The target is gamma-butyrobetaine dioxygenase from the bacterium Maioricimonas rarisocia, and the sequence shown may be one domain of it. This enzyme family is known for the last step of carnitine synthesis.

Target sequence: MASIPSNIRALSEEHVLELTWPDGRVQRIPFVYLRGECPCAECVHEVTGEKLIDVDSIPRDVHPTKLGLSGNYALRIVWSDGHFAGLYTWDRLSGLKESGPDAAR

The binder is a minibinder of 73 residues, and the first template is this one.

Starting design: GPNTRTIELDDNVFFISLKELEKLEDGKPPKIKAYYKGKEIDFSKYYTQTVKDNTLTIYKKETGELLFEYIKQ

Here is the predicted structure of the unmutated complex.
């Protein structure tokens, strides 16, 4: 189980959620990618794990408007598109890719 | 630092003691250091905080907008 980050930063200019983990690893997750990875039942089929969200429908400028911590196990994010069921466990967050599908190198 | 949790949203930055979060009690708000756009500001001048039912909530004083919620479990 992943530990809780010491820094939880929604960086509006960079459009990323920045997490600093206890081992010093800094993880940056683009807002659009993070929104598309919402684990709630509206976004992911509870039985099959299939994404139900149309990722092309996510606004390019989507960003968090409120943050919450649920005990020691999850980050709640309320999104600017009105979606508020985003409860991300630290284990789930620790496994997300930093740059989403864009790997231009 | 190692004994604090940093929360940043919309250029608001809060540093909150982990010890204070562990001892959260109604009516006894934690001491919070605040920055806005990189400048340290007086938390109590620009924000309101409440602690009720194991929940810390931080609002912008001027707008009433909720920025951050911590639910102790």
């Amino acid at each position: 189980m992943a530990s809780i980050p010491s820094n939880i930063r929604a960086l509006s200019e960079e459009h990323v959620l920045e997490l600093t983990w206890p081992d010093g690893r800094v993880q940056r997750i683009p807002f659009v990618y993070l929104r598309g990875e919402c684990p709630c039942a509206e976004c992911v089929h509870e039985v099959t794990g299939e994404k139900l969200i149309d990722v092309d429908s996510i606004p390019r400028d989507v960003h968090p408007t409120k943050l919450g911590l649920s005990g020691n196990y999850a980050l709640r994010i309320v999104w600017s598109d009105g979606h508020f069921a985003g409860l991300y466990t630290w284990d789930r967050l620790s496994g997300l890719k930093e740059s989403g599908p864009d790997a231009a190198r | 630092g190692p004994n604090t949790r940093t929360i940043e949203l919309d250029d608001n930055v809060f540093f909150i003691s982990l010890k204070e979060l562990e001892k959260l009690e109604d009516g006894k708000p934690p001491k919070i250091k605040a920055y806005y756009k990189g400048k340290e500001i007086d938390f109590s001048k620009y924000y309101t905080q409440t602690v009720k039912d194991n929940t810390l909530t931080i609002y912008k004083k001027e707008t009433g907008e909720l920025l951050f919620e911590y639910i102790k479990q």

Every structure and every statement about binding here is computed; nothing has been measured.

The starting design lays two of its strands against the target. Its first strand, Arg5 to Leu9, runs beside target residues Ile4 to Ala10. Backbone hydrogen bonds join the binder's Thr6 and Glu8 to that stretch, while Glu8 also forms a salt bridge with target Arg9. The binder's sixth strand, Leu67 to Ile71, pairs with target Leu67 to Gly71 through the backbones of Leu67, Glu69 and Ile71. Around this frame, the binder's Leu9 and Leu66 rest on the target near Lys66, and Phe68 and Tyr70 cover target Leu69. Each round mutates the current template, which changes only when a variant ranks better.

What happens when one large aromatic replaces another in the sixth strand, with p.Tyr70Trp? The variant ranks worse, so Tyr70 stays in the template. Tyr70 lies against target Leu69, and Trp70 does the same; the binder's Arg5 even picks up a contact with target Ser6. The listed contacts don't explain the drop.

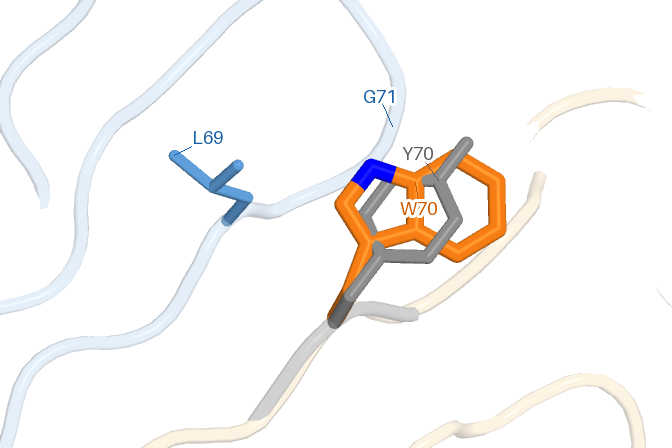
Close-up of p.Tyr70Trp, with the old side chain gray, the new one orange, and target residues Leu69 and Gly71 blue. Only one of the repeated predictions is pictured each time, with dashes for its possible hydrogen bonds; the text follows the consensus of the predictions, so the two can differ.

Can the edges of the site take three mutations at once: p.Leu9Pro at the end of the first strand, p.Asp11Gly in the loop after it, and p.Leu66Arg in the loop before the sixth strand? By the model, this variant is far less likely to bind, and the template is unchanged. Leu9 had covered target Pro64, Thr65, Lys66 and Leu67, Leu66 had covered Lys66, and Asp11 had only grazed Ser12. The new pose is too uncertain to read contacts from. One plausible factor is that Arg66 brings a positive charge toward the target's positive Lys66, but the three changes can't be separated.

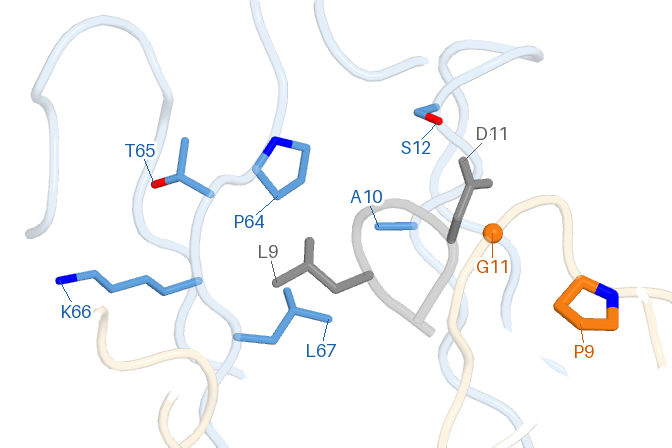
Close-up of p.Leu9Pro and p.Asp11Gly, the variant laid onto the earlier design's pose, with target residues Ala10, Ser12, Pro64, Thr65, Lys66 and Leu67.

Would a new charge help the first strand? This round combines p.Thr6Glu and p.Ile7Val there with p.Glu65Trp in a loop and p.Ile71Met in the sixth strand. It ranks far worse, and the template stands. Glu6 keeps the backbone bonds to target Ser6 and Ile8 and gains a salt bridge with Arg9, but loses Thr6's hydrogen bond to Asn7. Val7 only grazes Ile8, which Ile7 had covered, perhaps because it is smaller. Trp65 finds no lasting partner, Met71 keeps its backbone bonds, and Arg5 slips off target Ile4. An extra salt bridge evidently doesn't rescue the combination.

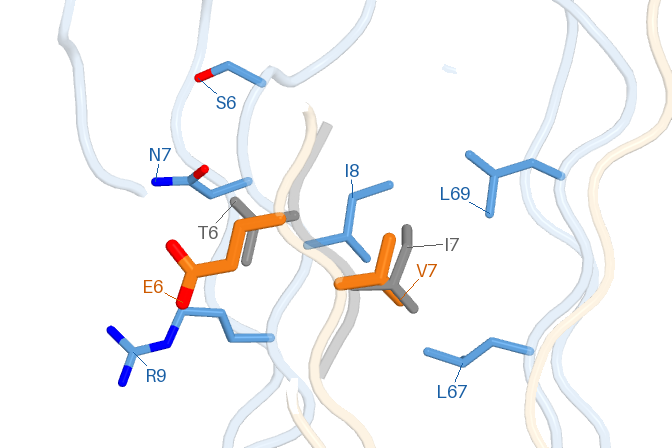
Close-up of p.Thr6Glu and p.Ile7Val, with target residues Ser6, Asn7, Ile8, Arg9, Leu67 and Leu69.

How much does the charge in the middle of the first strand matter? The single mutation p.Glu8Leu tests it. The variant is far less likely to bind, by the model, and Glu8 stays. The backbone bonds to target Ile8 and Ala10 survive, and Leu8 still touches Arg9 while adding a contact with Leu11. What disappears is the salt bridge. The likely reason is that target Arg9 is left without its negative partner, a loss that greasy contact doesn't repay.

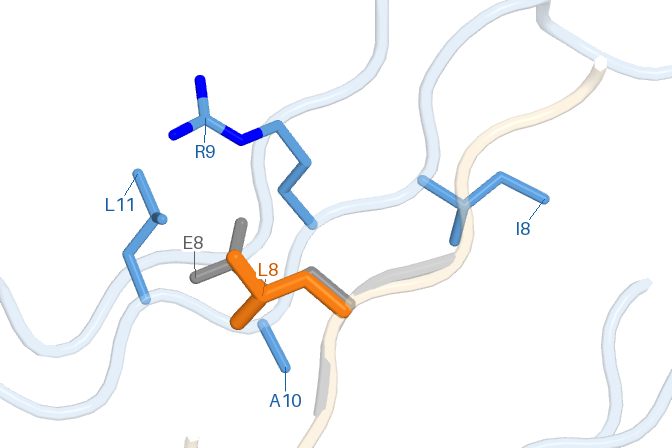
Close-up of p.Glu8Leu, with target residues Ile8, Arg9, Ala10 and Leu11.

What if charge and bulk are redistributed, with p.Asp10Val in the loop after the first strand, and p.Leu67Asp and p.Ile71Tyr in the sixth? This variant ranks far worse, leaving the template as it was. Before the mutations, Asp10 merely brushes target Ala10, while Leu67 and Ile71 hold the target through their backbones, at Leu67 and at Leu69 and Gly71. Afterwards no contact can be read with confidence. A charged Asp67 may fit poorly beside greasy target residues, though nothing here isolates it.

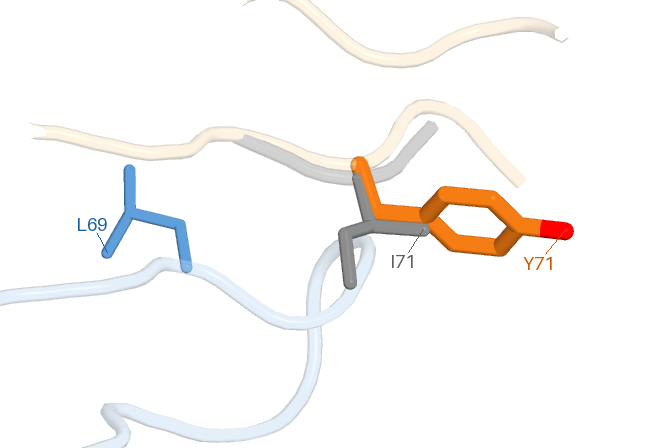
Close-up of p.Ile71Tyr, the variant laid onto the earlier design's pose, with target residue Leu69.

Could larger rings at the rim work alongside branched side chains in the strand? The set is p.Leu9Phe, p.Leu66Tyr, p.Leu67Val and p.Glu69Val. By the model it is far less likely to bind, so none of it is carried forward. The template's Leu9 and Leu66 rest on the target around Lys66, and Leu67 and Glu69 make backbone bonds to target Leu67 and Leu69. In the variant, the placement is too doubtful to compare. The extra size of Phe9 and Tyr66 might crowd the site, but that is only a guess among four changes.

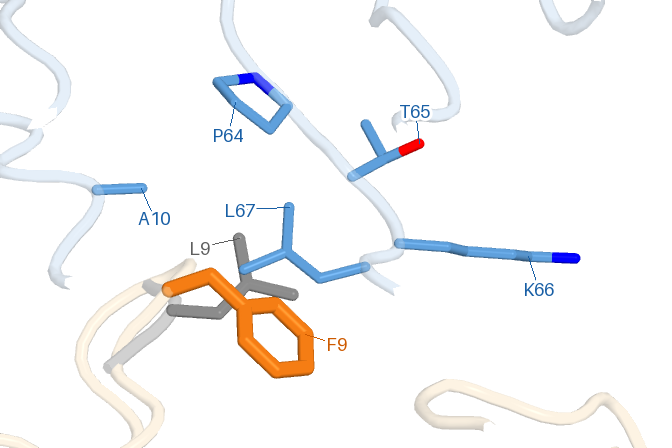
Close-up of p.Leu9Phe, with target residues Ala10, Pro64, Thr65, Lys66 and Leu67.

Do gentler swaps fare differently when one polar residue joins them? Here p.Leu9Ile ends the first strand, p.Glu65Met sits in a loop, and p.Phe68Ser and p.Ile71Leu lie in the sixth strand. The variant ranks far worse, and the template holds. The binder settles in a different pose: Ile9 only skims target Ala10, and the residues at 65, 68 and 71 keep no lasting contact. Phe68 had covered target Leu67 and Leu69, and small, polar Ser68 probably can't replace that greasy surface. The shares of the other three remain unknown.

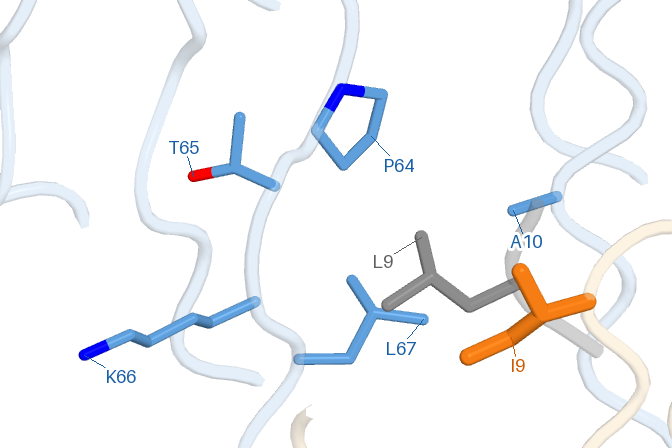
Close-up of p.Leu9Ile, with target residues Ala10, Pro64, Thr65, Lys66 and Leu67.

What does the first strand lose or gain if its opening residue becomes shorter and uncharged, through p.Arg5Asn alone? It ranks far worse, and Arg5 remains. Both side chains hydrogen-bond to the backbone of target Pro5, but only Arg5 also lies against Ile4. The binder's Asp10 gains a hydrogen bond to target Ser12, while its Leu9 loses touch with Leu67. The shorter Asn5 probably can't cover Ile4 and hold Pro5 together.

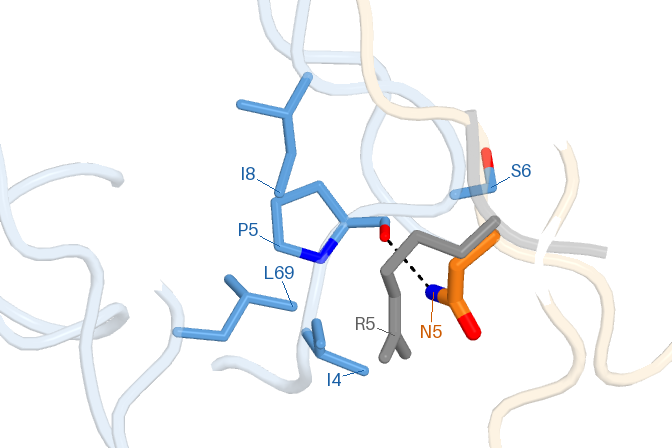
Close-up of p.Arg5Asn, with target residues Ile4, Pro5, Ser6, Ile8 and Leu69.

Does trimming a loop residue matter, as in p.Leu66Val just before the sixth strand? The variant ranks better and becomes the new template. Val66 still rests on target Lys66, as Leu66 did. The binder's Glu69 now forms a salt bridge with that same lysine, although Leu9 gives up its contact with target Leu67. A plausible reading is that the opposite charges of Glu69 and Lys66 are worth more than the contact lost.

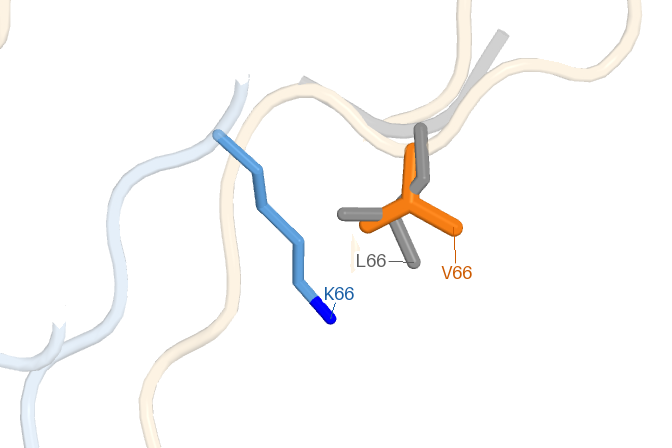
Close-up of p.Leu66Val, with target residue Lys66.

With Val66 in place, can the strands accept p.Arg5Pro, p.Thr6Ile and p.Leu67Val together? By the model, the triple variant is far less likely to bind, so the template keeps all three original residues. Pro5 still touches target Ile4 but loses Arg5's hydrogen bond to the backbone of Pro5. Ile6 gives up the side-chain bond to Asn7 yet keeps the backbone pairing, as does Val67. New contacts from the binder's Leu18 to Ile4 and from Phe68 to Gly68 don't compensate. Losing the polar reach of Arg5 is a possible cause, not a proven one.

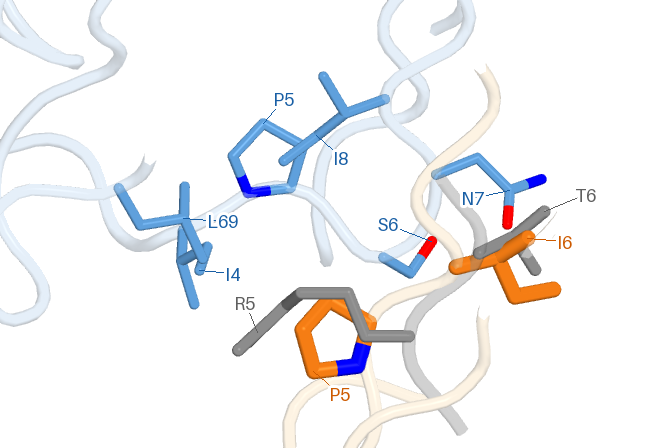
Close-up of p.Thr6Ile and p.Arg5Pro, with target residues Ile4, Pro5, Ser6, Asn7, Ile8 and Leu69.

What follows from reversing a charge while trimming two greasy residues, with p.Arg5Glu and p.Leu9Val in the first strand and p.Tyr70Phe in the sixth? The result ranks far worse, and the template is kept. Its Arg5 holds target Ile4 and Pro5, Leu9 covers Pro64, Thr65 and Lys66, and Tyr70 lies on Leu69 and Gly71. None of the replacements has a trustworthy placement. The switch from positive to negative at position 5 may contribute, but the round can't single it out.

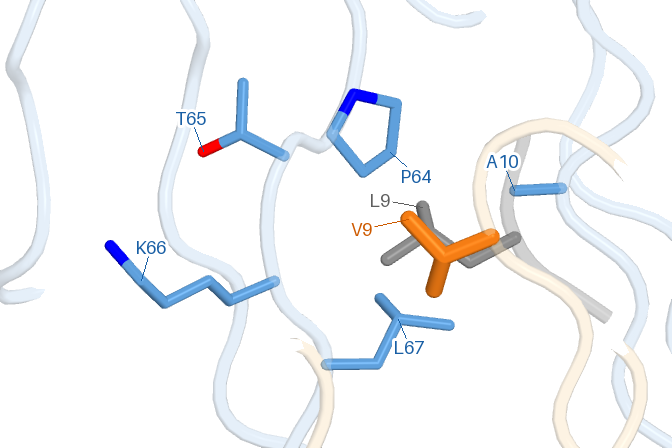
Close-up of p.Leu9Val, with target residues Ala10, Pro64, Thr65, Lys66 and Leu67.

Can branched residues serve in the first strand, using p.Thr6Ile and p.Leu9Ile, with p.Asn3His in the loop ahead of them? This variant is more likely to bind, by the model, and becomes the template. Ile6 loses Thr6's hydrogen bond to target Asn7 but still covers it and keeps the backbone bonds to Ser6 and Ile8. Ile9 holds Pro64, Thr65 and Lys66 and regains Leu67. Residue 3 has no steady target contact either way. The added greasy surface at 9 may help, though credit can't be divided among the three.

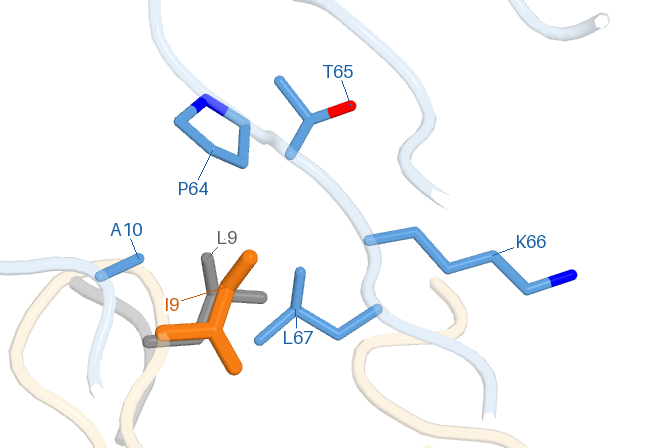
Close-up of p.Leu9Ile, with target residues Ala10, Pro64, Thr65, Lys66 and Leu67.

Do positions away from the target change the picture? The test is p.Phe15Ile in the second strand, with p.Lys31Pro and p.Asp53Asn in loops. The variant ranks about level with the template, which stays in place. None of the three positions holds a steady target contact before or after, consistent with so small an effect.

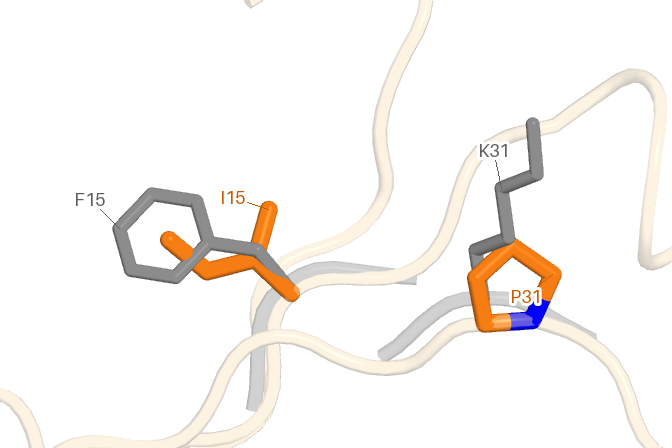
Close-up of p.Phe15Ile and p.Lys31Pro, where no target residue is close enough to be drawn.

Would a different positive residue do at position 5, with p.Arg5Lys, if p.Phe68Met, p.Tyr70Leu and the loop mutation p.Gln73Met come too? The combination ranks far worse, and the template is untouched. Arg5 grips target Ile4 and Pro5, Phe68 covers Leu67 and Leu69, Tyr70 covers Leu69 and Gly71, and Gln73 rests on Gly71. The variant's contacts can't be trusted. Giving up two aromatic rings over target Leu69 may hurt, but Lys5 and Met73 are equally open to suspicion.

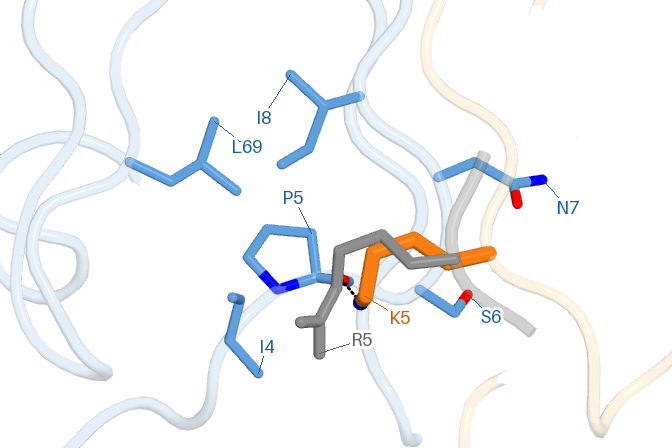
Close-up of p.Arg5Lys, with target residues Ile4, Pro5, Ser6, Asn7, Ile8 and Leu69.

What if Lys5 returns with more positive charge in the sixth strand: p.Arg5Lys, p.Leu67Arg and p.Glu69Lys? By the model, this is far less likely to bind, and the template remains. There, Glu69 pairs with target Lys66 and makes backbone bonds to Leu67 and Leu69, while the binder's Leu67 bonds through its backbone to target Leu67. The variant's pose is unreliable, but Lys69 would bring like charge to Lys66, a likely handicap within the set.

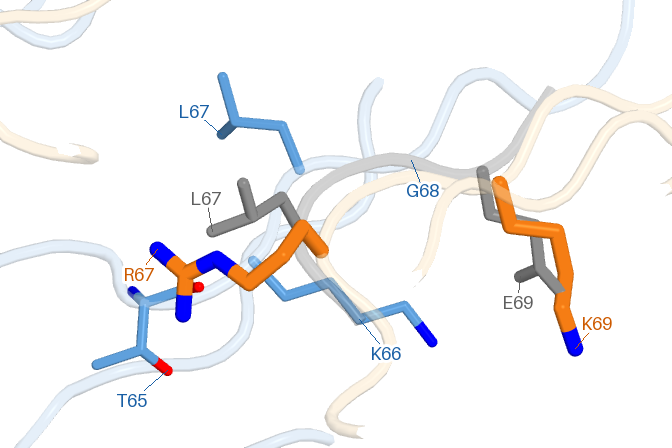
Close-up of p.Glu69Lys and p.Leu67Arg, the variant laid onto the earlier design's pose, with target residues Thr65, Lys66, Leu67 and Gly68.

Can a neutral polar residue lead the strand if its far end becomes charged? This round joins p.Arg5Gln and p.Ile9Lys with p.Phe68Leu and p.Tyr70Leu. It ranks far worse, so the template survives again. Ile9 had covered target Pro64 to Leu67, with Arg5, Phe68 and Tyr70 in their usual places; no new contact is dependable. Lys9 probably suits a greasy patch beside positive Lys66 badly, though three other changes cloud the verdict.

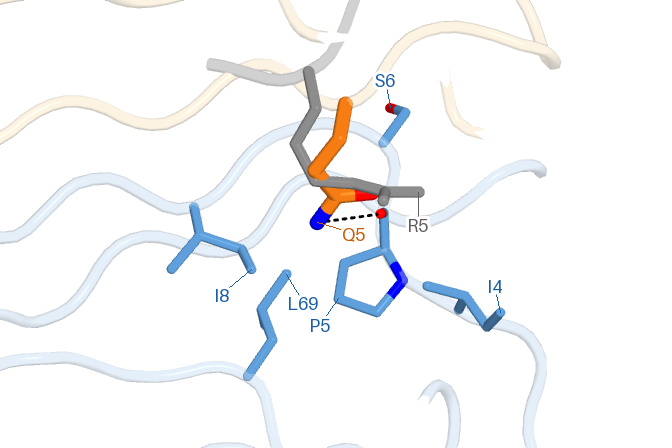
Close-up of p.Arg5Gln, with target residues Ile4, Pro5, Ser6, Ile8 and Leu69.

And what of four mutations off the interface: p.Asn12Ile and p.Phe15Glu in the second strand, with p.Ser44Glu and p.Asp53Asn in loops? The variant ranks better and becomes the template. None of the four touches the target steadily, before or after. Nearby, the binder's Asp11 gains a hydrogen bond to target Ser12, but that alone hardly accounts for the gain, and the round doesn't show which mutation matters.

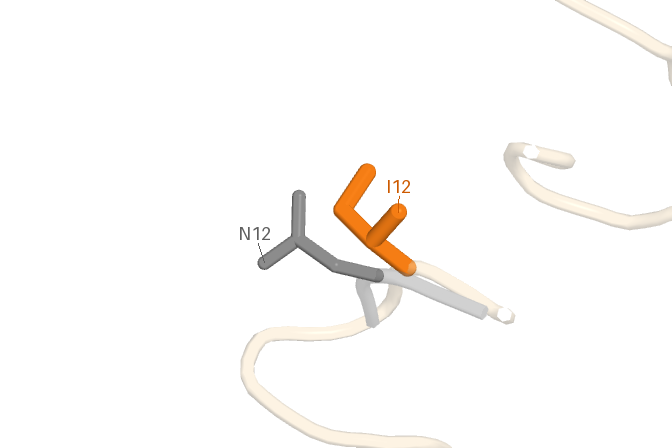
Close-up of p.Asn12Ile, where no target residue is close enough to be drawn.

This last template is the best design overall, and it ranks far better than the starting one. It carries p.Leu66Val, then p.Asn3His, p.Thr6Ile and p.Leu9Ile, then p.Asn12Ile, p.Phe15Glu, p.Ser44Glu and p.Asp53Asn.

Final design: GPHTRIIEIDDIVFEISLKELEKLEDGKPPKIKAYYKGKEIDFEKYYTQTVKNNTLTIYKKETGEVLFEYIKQ

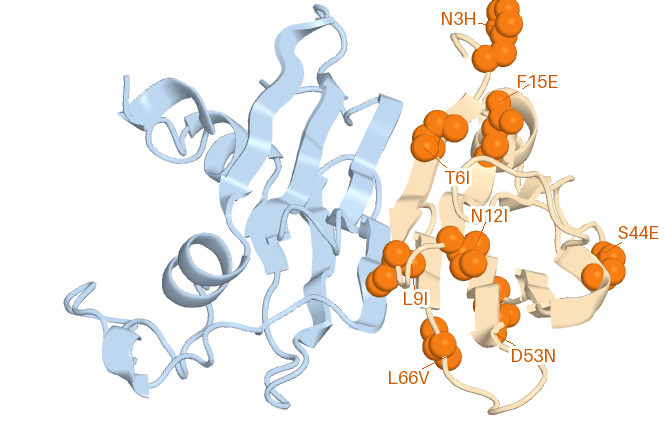
The whole final complex, with the target pale blue, the binder pale orange, and the side chains that differ from the start as orange spheres.

What, then, does this target want from a binder? The predictions favor two strands paired with its own, each side chain matched to its neighbor. In the first strand, position 5 favors arginine, which covers target Ile4 and bonds to the backbone of Pro5; asparagine alone fares far worse, and every other replacement fails in company. Position 8 favors a negative residue facing target Arg9, the clearest single lesson. Position 9 favors leucine or isoleucine over target Pro64 to Leu67, while position 6 accepts threonine or isoleucine.

In the sixth strand, Leu67, Glu69 and Ile71 supply backbone pairing, and Glu69 can also answer target Lys66. Phe68 and Tyr70 cover target Leu69; tryptophan at 70 ranks worse even alone, while the doubts about other replacements there remain tied to their combinations. Valine at 66 is the one isolated improvement.

It seems wise to avoid removing the negative charge opposite Arg9, and to be wary of adding positive charge near Lys66 or polar residues where greasy ones cover Leu69. Positions off the interface deserve attention too: some changes there do almost nothing, while another set ranks better for reasons the contacts don't reveal.